# Fitting a nanobody to a mixed polar and nonpolar surface of flavodoxin

A surface that mixes nonpolar side chains with charged ones makes competing demands on a binder. Covering the nonpolar groups releases water favorably, but polar groups covered along with them need new partners. The target here, a flavodoxin from Bacillota, poses this problem across its helices and a neighboring strand, and the binder is a nanobody of 118 residues. All structures and binding effects described here are computed, not measured.

Target sequence: MKSIIIYTTRYGCTAEVARRIQKELGDECTIIDIKKESVPLLDTFDTVILGGSIYIGKVQKEMTLFCTTNLEQLLTKKIGLYISAGAQTQEECYKELLGAFPSELHAHATTKNVLGYAFSFDKMRFFDKLIMKKIKGNAVNTATYFEERIAQFAKGITAGTTYNETSQAF

Starting nanobody: QVQLQESGGGLVQPGGSLRLSCAASGSIFNILAMGWYRQVPGKERELVATIYSNGATVFADSARGRFTISRGNAKNTVYLQMNNLKPEDTAVYYCWSEIFTGNVIRTWGQGTQVTVSS

Backbone model:
């Protein structure tokens, strides 16, 4: 299996998730920050993992453009989809995941999930910032990495058929 | 926590129509996609159609133009209307759903046989 992880990131959460997926997959996994590097020709990769960070409810435009421009080729590959969510509730996080990628990729993907969470204090209104400082003590940007989900996501890519099974909700 | 029950399969002549139904029950709060896969014996399951919670639909090329997928309003039920059926549409059709509970989980129904016999 020769794989590539192509991601966008604003605060580094999506990049760290990519590194953790790479660690789980092993040697033949290339990582590309689409905002900093040219994406190599996809012809030599059988697996493409797409990772988006969510900013103001939407994935960054570079990911959207990449997906729409390359959709036909991507649909010939094994696909994994993930995001670093910005929303606070699980339902909103799934809506962010659904909206981050074309529906054709969602239907085609072998595995998908919300693998991290990035909290951006800087985007809060002034009074919300004051309330949050009182509750949390200090204003910080935070990142959470969902280790179990990352492992299951990587297993899904290597096994070739994950999340086809019933009852992981149990 | 989610159970899926298919109905509407059966035997039909080429060119005929069938309507499959799939009803979801249980912890249906977070069902964000429902759809259909089919499986011919000896082959892997393949996508037929999906409908997402935002209303978007996706069809396999073999189904596009002949099949439609829709959701019941007050119920977590999905319908697959299959028109102009061909012998190659013969398969076991599985309802499936995507559920988000902190993980993305797929749940499958038991399957319903569709046979298109010339």
């Amino acid at each position: 299996m020769k794989s590539i992880i192509i991601y966008t990131t604003r605060y580094g959460c999506t990049a760290e998730v990519a590194r953790r997926i790479q660690k789980e997959l092993g040697d033949e996994c290339t990582i590309i920050d689409i905002k900093k590097e040219s994406v190599p020709l996809l012809d030599t990769f059988d697996t493409v993992i797409l990772g988006g960070s969510i900013y103001i409810g939407k994935v960054q435009k570079e990911m959207t453009l990449f997906c729409t421009t390359n959709l036909e080729q991507l649909l010939t590959k094994k696909i994994g989809l993930y995001i670093s969510a910005g929303a606070q509730t699980q339902e909103e996080c799934y809506k962010e995941l659904l909206g981050a990628f074309p529906s054709e990729l969602h239907a085609h993907a072998t595995t998908k999930n919300v693998l991290g969470y990035a909290f951006s204090f800087d985007k809060m209104r002034f009074f919300d910032k004051l309330i949050m400082k009182k509750i949390k003590g200090n204003a910080v940007n935070t990142a959470t990495y969902f280790e179990e989900r990352i492992a299951q996501f990587a297993k899904g890519i290597t096994a070739g058929t994950t999340y086809n099974e019933t009852s992981q909700a149990f | 926590q989610v159970q899926l029950q298919e109905s509407g399969g059966g035997l039909v002549q080429p060119g005929g129509s069938l309507r499959l139904s799939c009803a979801a029950s249980g912890s249906i709060f977070n069902i964000l996609a429902m759809g259909w896969y089919r499986q011919v014996p000896g082959k892997e399951r393949e996508l037929v159609a999906t409908i997402y919670s935002n209303g978007a639909t996706v069809f396999a090329d073999s189904a596009r133009g002949r099949f439609t997928i829709s959701r019941g309003n007050a119920k977590n039920t999905v319908y697959l209307q299959m028109n102009n059926l061909k012998p190659e549409d013969t398969a076991v059709y599985y309802c499936w759903s995507e559920i988000f509970t902190g993980n993305v989980i797929r749940t499958w129904g038991q399957g319903t046989q569709v046979t298109v016999s010339s």

Residues are numbered sequentially along each chain, without an antibody numbering scheme. Target residues are always labelled as such, and all others belong to the binder.

In the starting model, L32 of the first binding loop, CDR1, rests against target Y94. In CDR2, Y52, N54 and V58 cover a helical patch formed by target L98, S103, H106 and A107. CDR3 supplies a mixture of charged, polar and nonpolar contacts. Each variant is made from, and compared with, the best design so far, called the working design.

## E98Y and R106T

Replacing two charged CDR3 residues through E98Y and R106T is predicted to be severely damaging. In the working design, E98 forms a salt bridge with target K112, and R106 lies against target Y163. Tyrosine cannot supply the negative charge, and threonine lacks arginine's reach. The variant has no reliable placement on the target, and either swap could be responsible. Neither is kept.

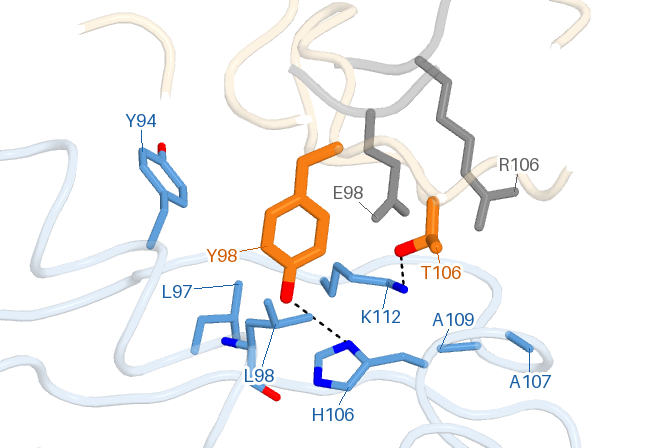
E98Y and R106T are shown near target Y94, A109 and K112, with old side chains in gray, new ones in orange and target residues in blue. These views use one predicted model apiece and draw its polar contacts as dashes; the description keeps to bonds found in a majority of the models.

## E98D

With E98D alone, predicted affinity is much lower, and the swap is discarded. Aspartate retains the charge that pairs with target K112 but is one methylene shorter, and the model no longer settles on a binding arrangement. This suggests that the carboxylate must be held at the proper distance, so even a conservative swap can be costly.

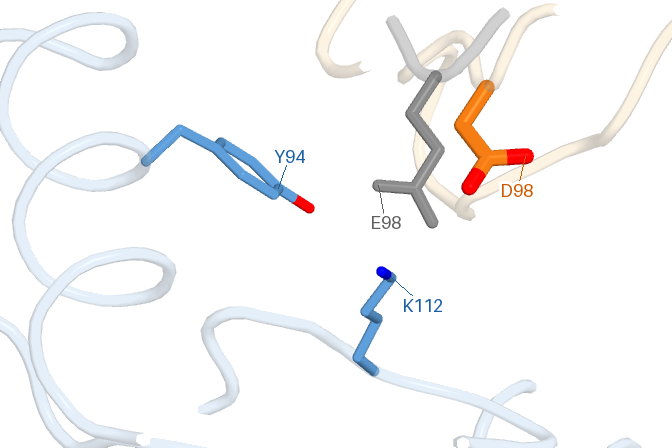
E98D is shown with target Y94 and K112.

## Y52D, N103D and R106K

Combining Y52D in CDR2 with N103D and R106K in CDR3 is predicted to be tolerated, with no clear gain. Y52 lies against target L98, S103 and H106 and hydrogen-bonds to the backbone of target A107, whereas D52 only grazes target S103. D103 exchanges the asparagine's hydrogen bonds to target N113 and Q152 for faint contacts. K106 gives up target Y163 but hydrogen-bonds to the backbone of target A109, which may offset some of the losses. The working design stays as it is.

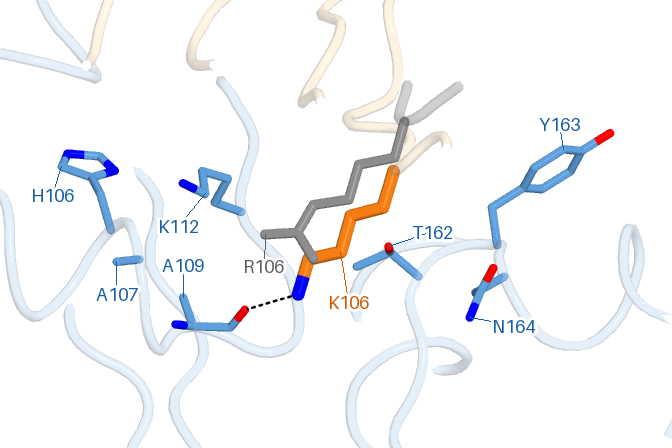
R106K is shown among target residues including A109, K112 and Y163.

## E98L and N103G

The modelled interface deteriorates sharply under the CDR3 swaps E98L and N103G. Leucine offers no charge to target K112, and glycine removes the amide that bonds to target N113 and Q152. No dependable complex emerges, and the variant is dropped. Loss of the salt bridge is a plausible cause, although the glycine may contribute.

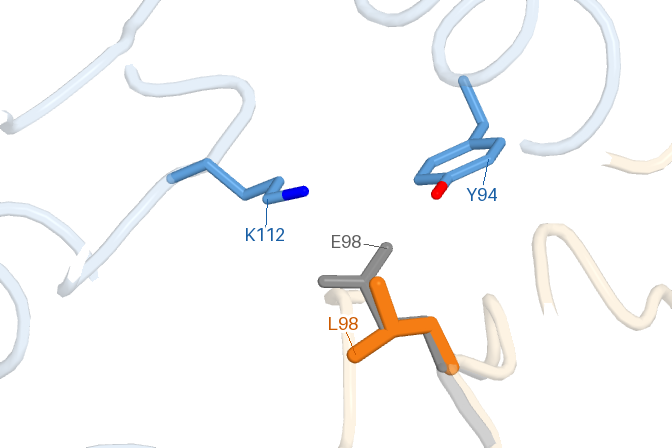
E98L is shown beside target Y94 and K112, with the variant laid onto the earlier design's pose.

## A56L, E98L and F100H

A56L in CDR2, together with E98L and F100H in CDR3, gives far lower predicted affinity. Beforehand, A56 just brushes target S103, E98 pairs with target K112, and F100 leans on target Q90 and Y94. The variant removes the charge and makes the ring smaller and more polar. Its position is too uncertain to assign new contacts, and all three swaps are set aside.

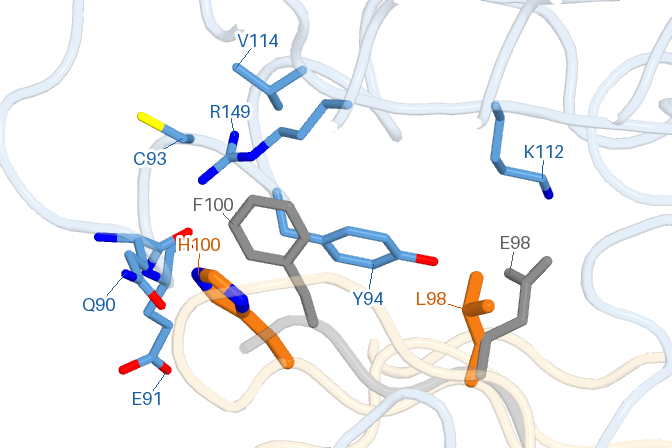
F100H and E98L are overlaid on the earlier design's pose near target Q90, Y94 and K112.

## T101S and I105V

Trimming two CDR3 side chains with T101S and I105V leaves predicted affinity essentially unchanged. Serine skims target Q90 just as threonine does. I105 has no persistent partner, and V105 only approaches target Y163. The deleted carbons appear to contribute little in this arrangement, and without a gain the variant is not adopted.

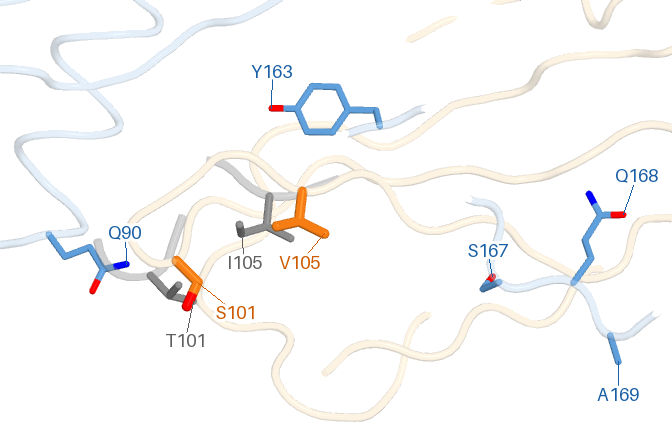
I105V and T101S are shown with target residues including Q90 and Y163.

## E98I, I105V and T107K

The CDR3 combination E98I, I105V and T107K is predicted to be damaging and is not retained. The model cannot place this variant with confidence. I105V is tolerated in the preceding variant, and T107 has only a glancing contact with target T166, so suspicion falls on removing the acidic partner of target K112. An effect of the added lysine cannot be excluded.

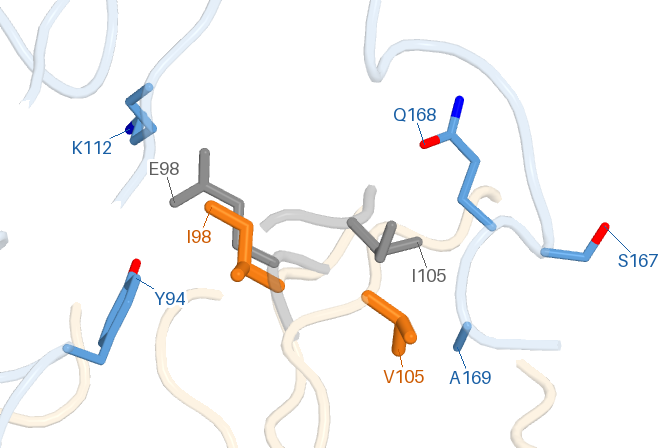
E98I and I105V are laid onto the earlier design's pose, with target Y94, K112 and S167 to A169 drawn.

## Y52I, F100L and V104S

Predicted affinity falls steeply with Y52I in CDR2 and F100L and V104S in CDR3. These swaps remove the ring on the target's helical patch, the ring beside target Y94, and the nonpolar side chain against target K112. Branched aliphatic groups cannot reproduce a flat aromatic face, so poorer packing is a reasonable inference. No trustworthy arrangement is available to confirm it, and the working design stands.

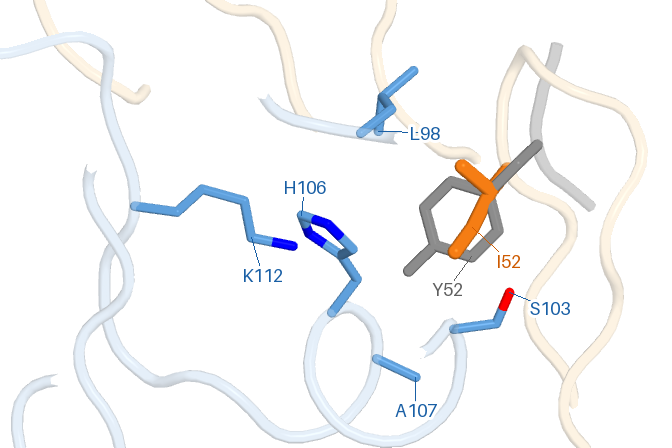
Y52I is shown with target L98, S103, H106, A107 and K112.

## L32I, N54S and V104A

With one swap in each binding loop, L32I, N54S and V104A, the modelled interface deteriorates. The original residues touch target Y94, L98 and K112, respectively. Isoleucine moves a branch closer to the backbone, while serine and alanine shorten their side chains. Small packing losses may add up, but the variant's contacts remain unresolved. It is not carried forward.

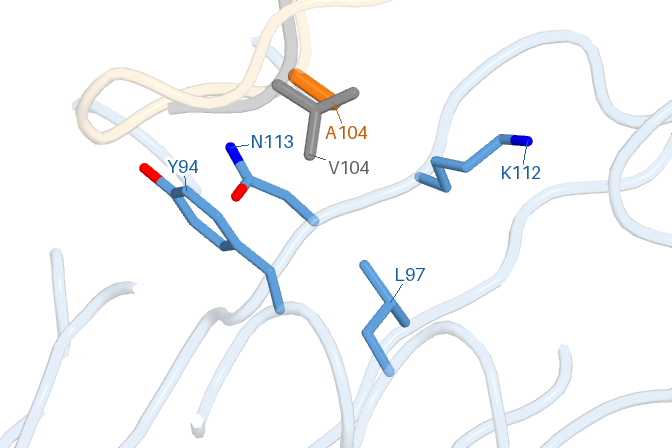
V104A is shown near target Y94, L97, K112 and N113.

## V58Q, G102Q and V104F

Enlarging three residues through V58Q in CDR2 and G102Q and V104F in CDR3 is predicted to be strongly damaging. V58 sits against target S103 and A107, the G102 backbone hydrogen-bonds to target Q90 and R149, and V104 meets target K112. Added bulk may crowd any of these places, though no secure placement emerges to show which. The variant is discarded.

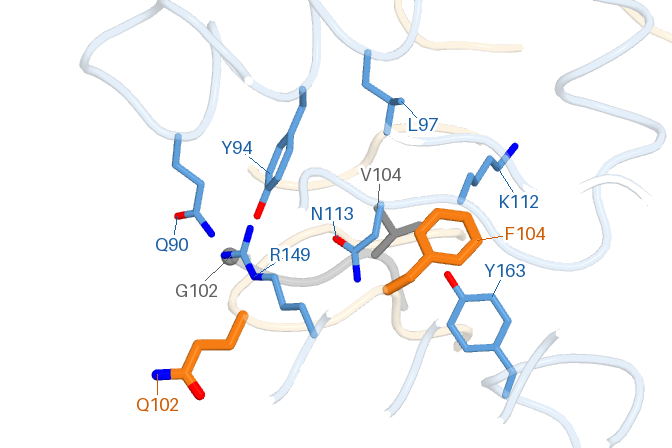
V104F and G102Q are shown among target residues including Q90, K112 and R149.

## L32D and Y52F

Pairing L32D in CDR1 with Y52F in CDR2 gives higher predicted affinity, and this variant becomes the working design. D32 stays against target Y94, as leucine does. F52 loses the hydrogen bond to the backbone of target A107 but fits against that residue as well as target L98, S103 and H106. Elsewhere, R106 leaves target Y163.

The tyrosine hydroxyl thus appears dispensable, perhaps because its bond does little more than repay the cost of removing it from water. The contacts do not reveal which swap provides the gain.

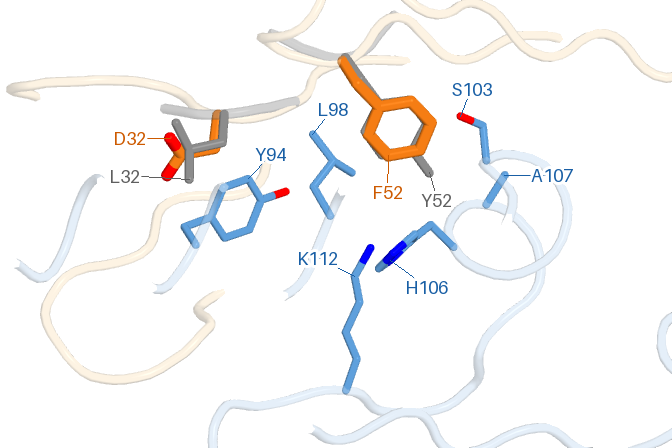
Y52F and L32D are shown with target residues including Y94, L98, H106 and A107.

## S53Y

The single CDR2 swap S53Y lowers predicted affinity and is rejected. Serine makes only light contact with target Y94 and L98, whereas tyrosine presses against target Y94, K95 and L98. Its neighbor N54, however, loses contact with target L98. The ring may therefore gain its own contacts at the expense of the loop's existing fit.

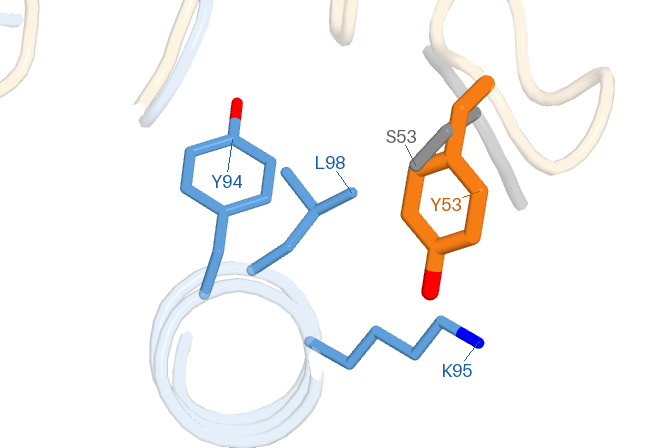
S53Y is shown beside target Y94, K95 and L98.

## D32N, N103S and I105V

The modelled interface improves with D32N in CDR1 and N103S and I105V in CDR3, and all three enter the working design. Locally, each swap loosens a contact. N32 leaves target Y94 and only skirts target L98 and K112. S103 lacks the hydrogen bonds that N103 makes at this stage to target N113, Q152 and E165, and V105 loses the isoleucine's contact with target T166.

The binder also shifts on the target. F100 moves from target Q90 onto target L97 and K112, and the G102 backbone gains a hydrogen bond to target Y94. Meanwhile, E98 loses a hydrogen bond to that tyrosine and V58 parts from target E104. The benefit may come from reseating F100, but it cannot be assigned to one swap.

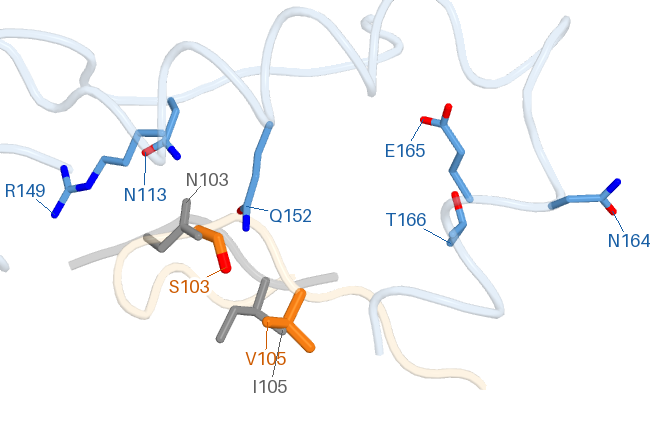
N103S and I105V are shown with target residues including N113, Q152, E165 and T166.

## G102D

Adding a charge to CDR3 through G102D is predicted to be advantageous, and the swap is kept. Glycine uses its backbone to hydrogen-bond to target Y94 and R149. Aspartate instead lies against target E148 and R149 and forms a salt bridge with the arginine. That attraction appears to outweigh the nearby negative charge of target E148.

Another shift of the binder may also help. The T101 backbone now bonds to target N113, S103 settles against target Q152, and V104 moves from target K112 to target T111.

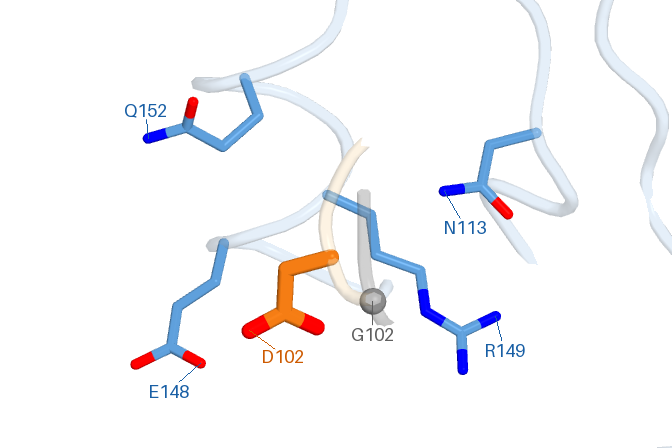
G102D is shown near target N113, E148, R149 and Q152, with the old binder laid onto the new pose.

## R106D

Reversing a CDR3 charge with R106D makes predicted affinity much lower. In the working design, R106 hydrogen-bonds to the backbone of target A109 and T110 while lying near the positive charge of target K112. Aspartate would remove that repulsion, but it is short and cannot donate hydrogen bonds to backbone carbonyls. The variant finds no convincing placement, suggesting that those bonds matter more than the charge conflict. Arginine stays.

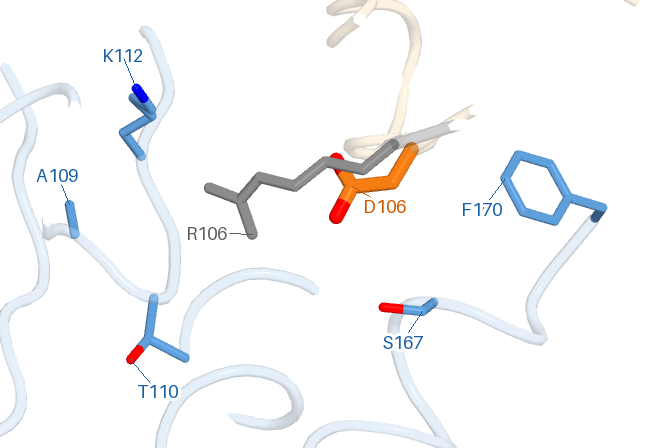
R106D is overlaid on the earlier design's pose near target A109, T110 and K112.

## F52H and A56F

Under the CDR2 swaps F52H and A56F, the modelled interface deteriorates greatly. F52 covers target L98, S103, H106 and A107, while A56 sits at the fringe by target S103. Histidine may be too polar for this fit, or the new phenylalanine too large. The binding geometry becomes uncertain, and the earlier tolerance of a variant containing D52 cautions against blaming polarity alone. Neither swap is retained.

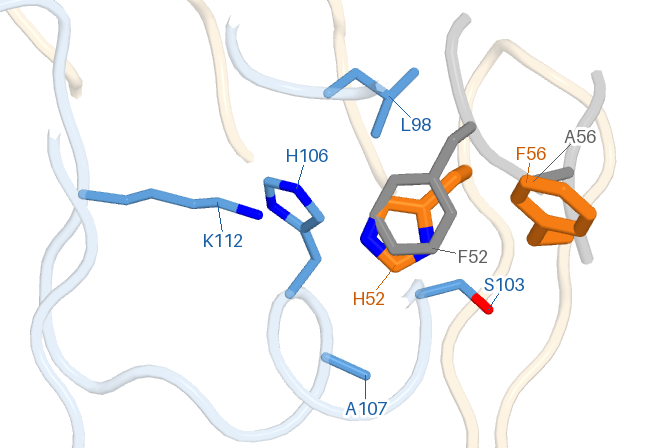
F52H and A56F are shown with target L98, S103, H106, A107 and K112.

## S103N

Restoring the original CDR3 asparagine with S103N is predicted to be damaging, so serine remains. Both side chains rest against target Q152, and asparagine does not recover its earlier hydrogen bonds. V104 slips from target T111 back to target K112, and the T101 backbone gains a bond to target Y94. The direct contacts do not explain the loss, but the smaller residue may suit the repositioned loop better.

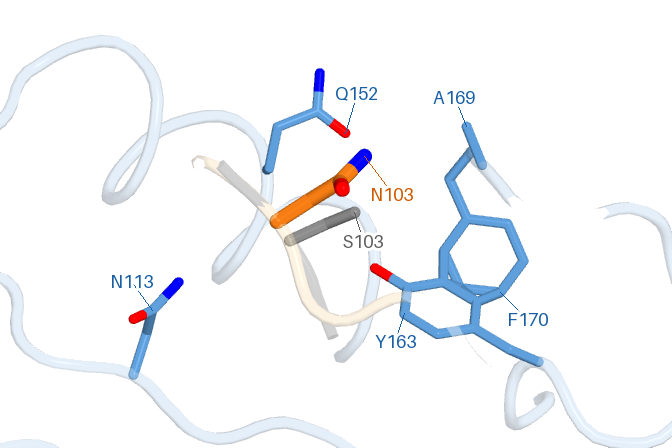
S103N is shown among target residues including N113, Q152 and Y163.

## F100R

Predicted affinity is far lower with the CDR3 swap F100R, which is not adopted. Phenylalanine nestles among target Y94, L97, K112 and N113, whereas arginine keeps only target Y94. The binder shifts, V104 regains target K112, and R106 loses its bond to the backbone of target T110. A flexible cation is probably a poor substitute for a nonpolar ring between a leucine and a lysine.

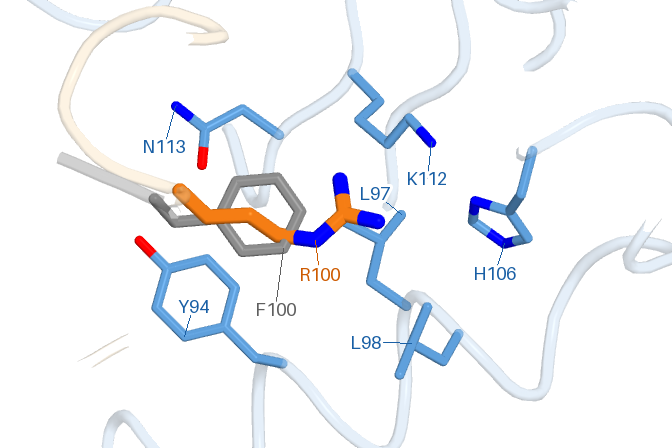
F100R is shown with target residues including Y94, L97, K112 and N113.

## The resulting design: L32N, Y52F, G102D, N103S and I105V

The best design overall is the one reached with G102D. Its predicted affinity is much higher than that of the starting nanobody, although confidence in its modelled interface is only moderate.

Final nanobody: QVQLQESGGGLVQPGGSLRLSCAASGSIFNINAMGWYRQVPGKERELVATIFSNGATVFADSARGRFTISRGNAKNTVYLQMNNLKPEDTAVYYCWSEIFTDSVVRTWGQGTQVTVSS

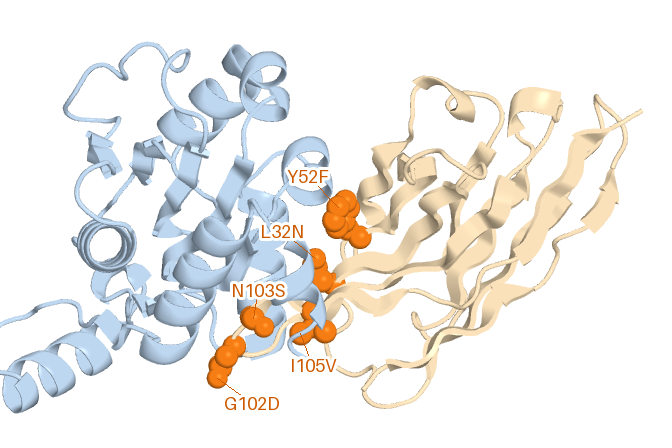
The whole final complex is shown with the target in pale blue, the binder in pale orange and side chains that differ from the start as orange spheres.

## What this target asks of a binder

The predictions favor a CDR3 that combines accurately placed charges with a nonpolar ring. Single swaps support glutamate at 98 to reach target K112, phenylalanine at 100 against target Y94 and L97, and aspartate at 102 to pair with target R149. They also favor a small serine at 103 and a long hydrogen-bond donor at 106, where arginine meets the backbone of target A109 and T110.

In CDR2, the preferred arrangement has phenylalanine at 52 on the target's helical patch, supported by N54 and V58, although this evidence comes from combined swaps. The same caution applies to N32, V104 and V105.

The predictions argue against shortening or neutralizing E98, putting arginine at 100, making 106 acidic, or placing a bulky ring at 53. They also favor judging each swap by the fit of the whole loop, since a side chain can gain contacts while the modelled interface deteriorates, or lose them while it improves.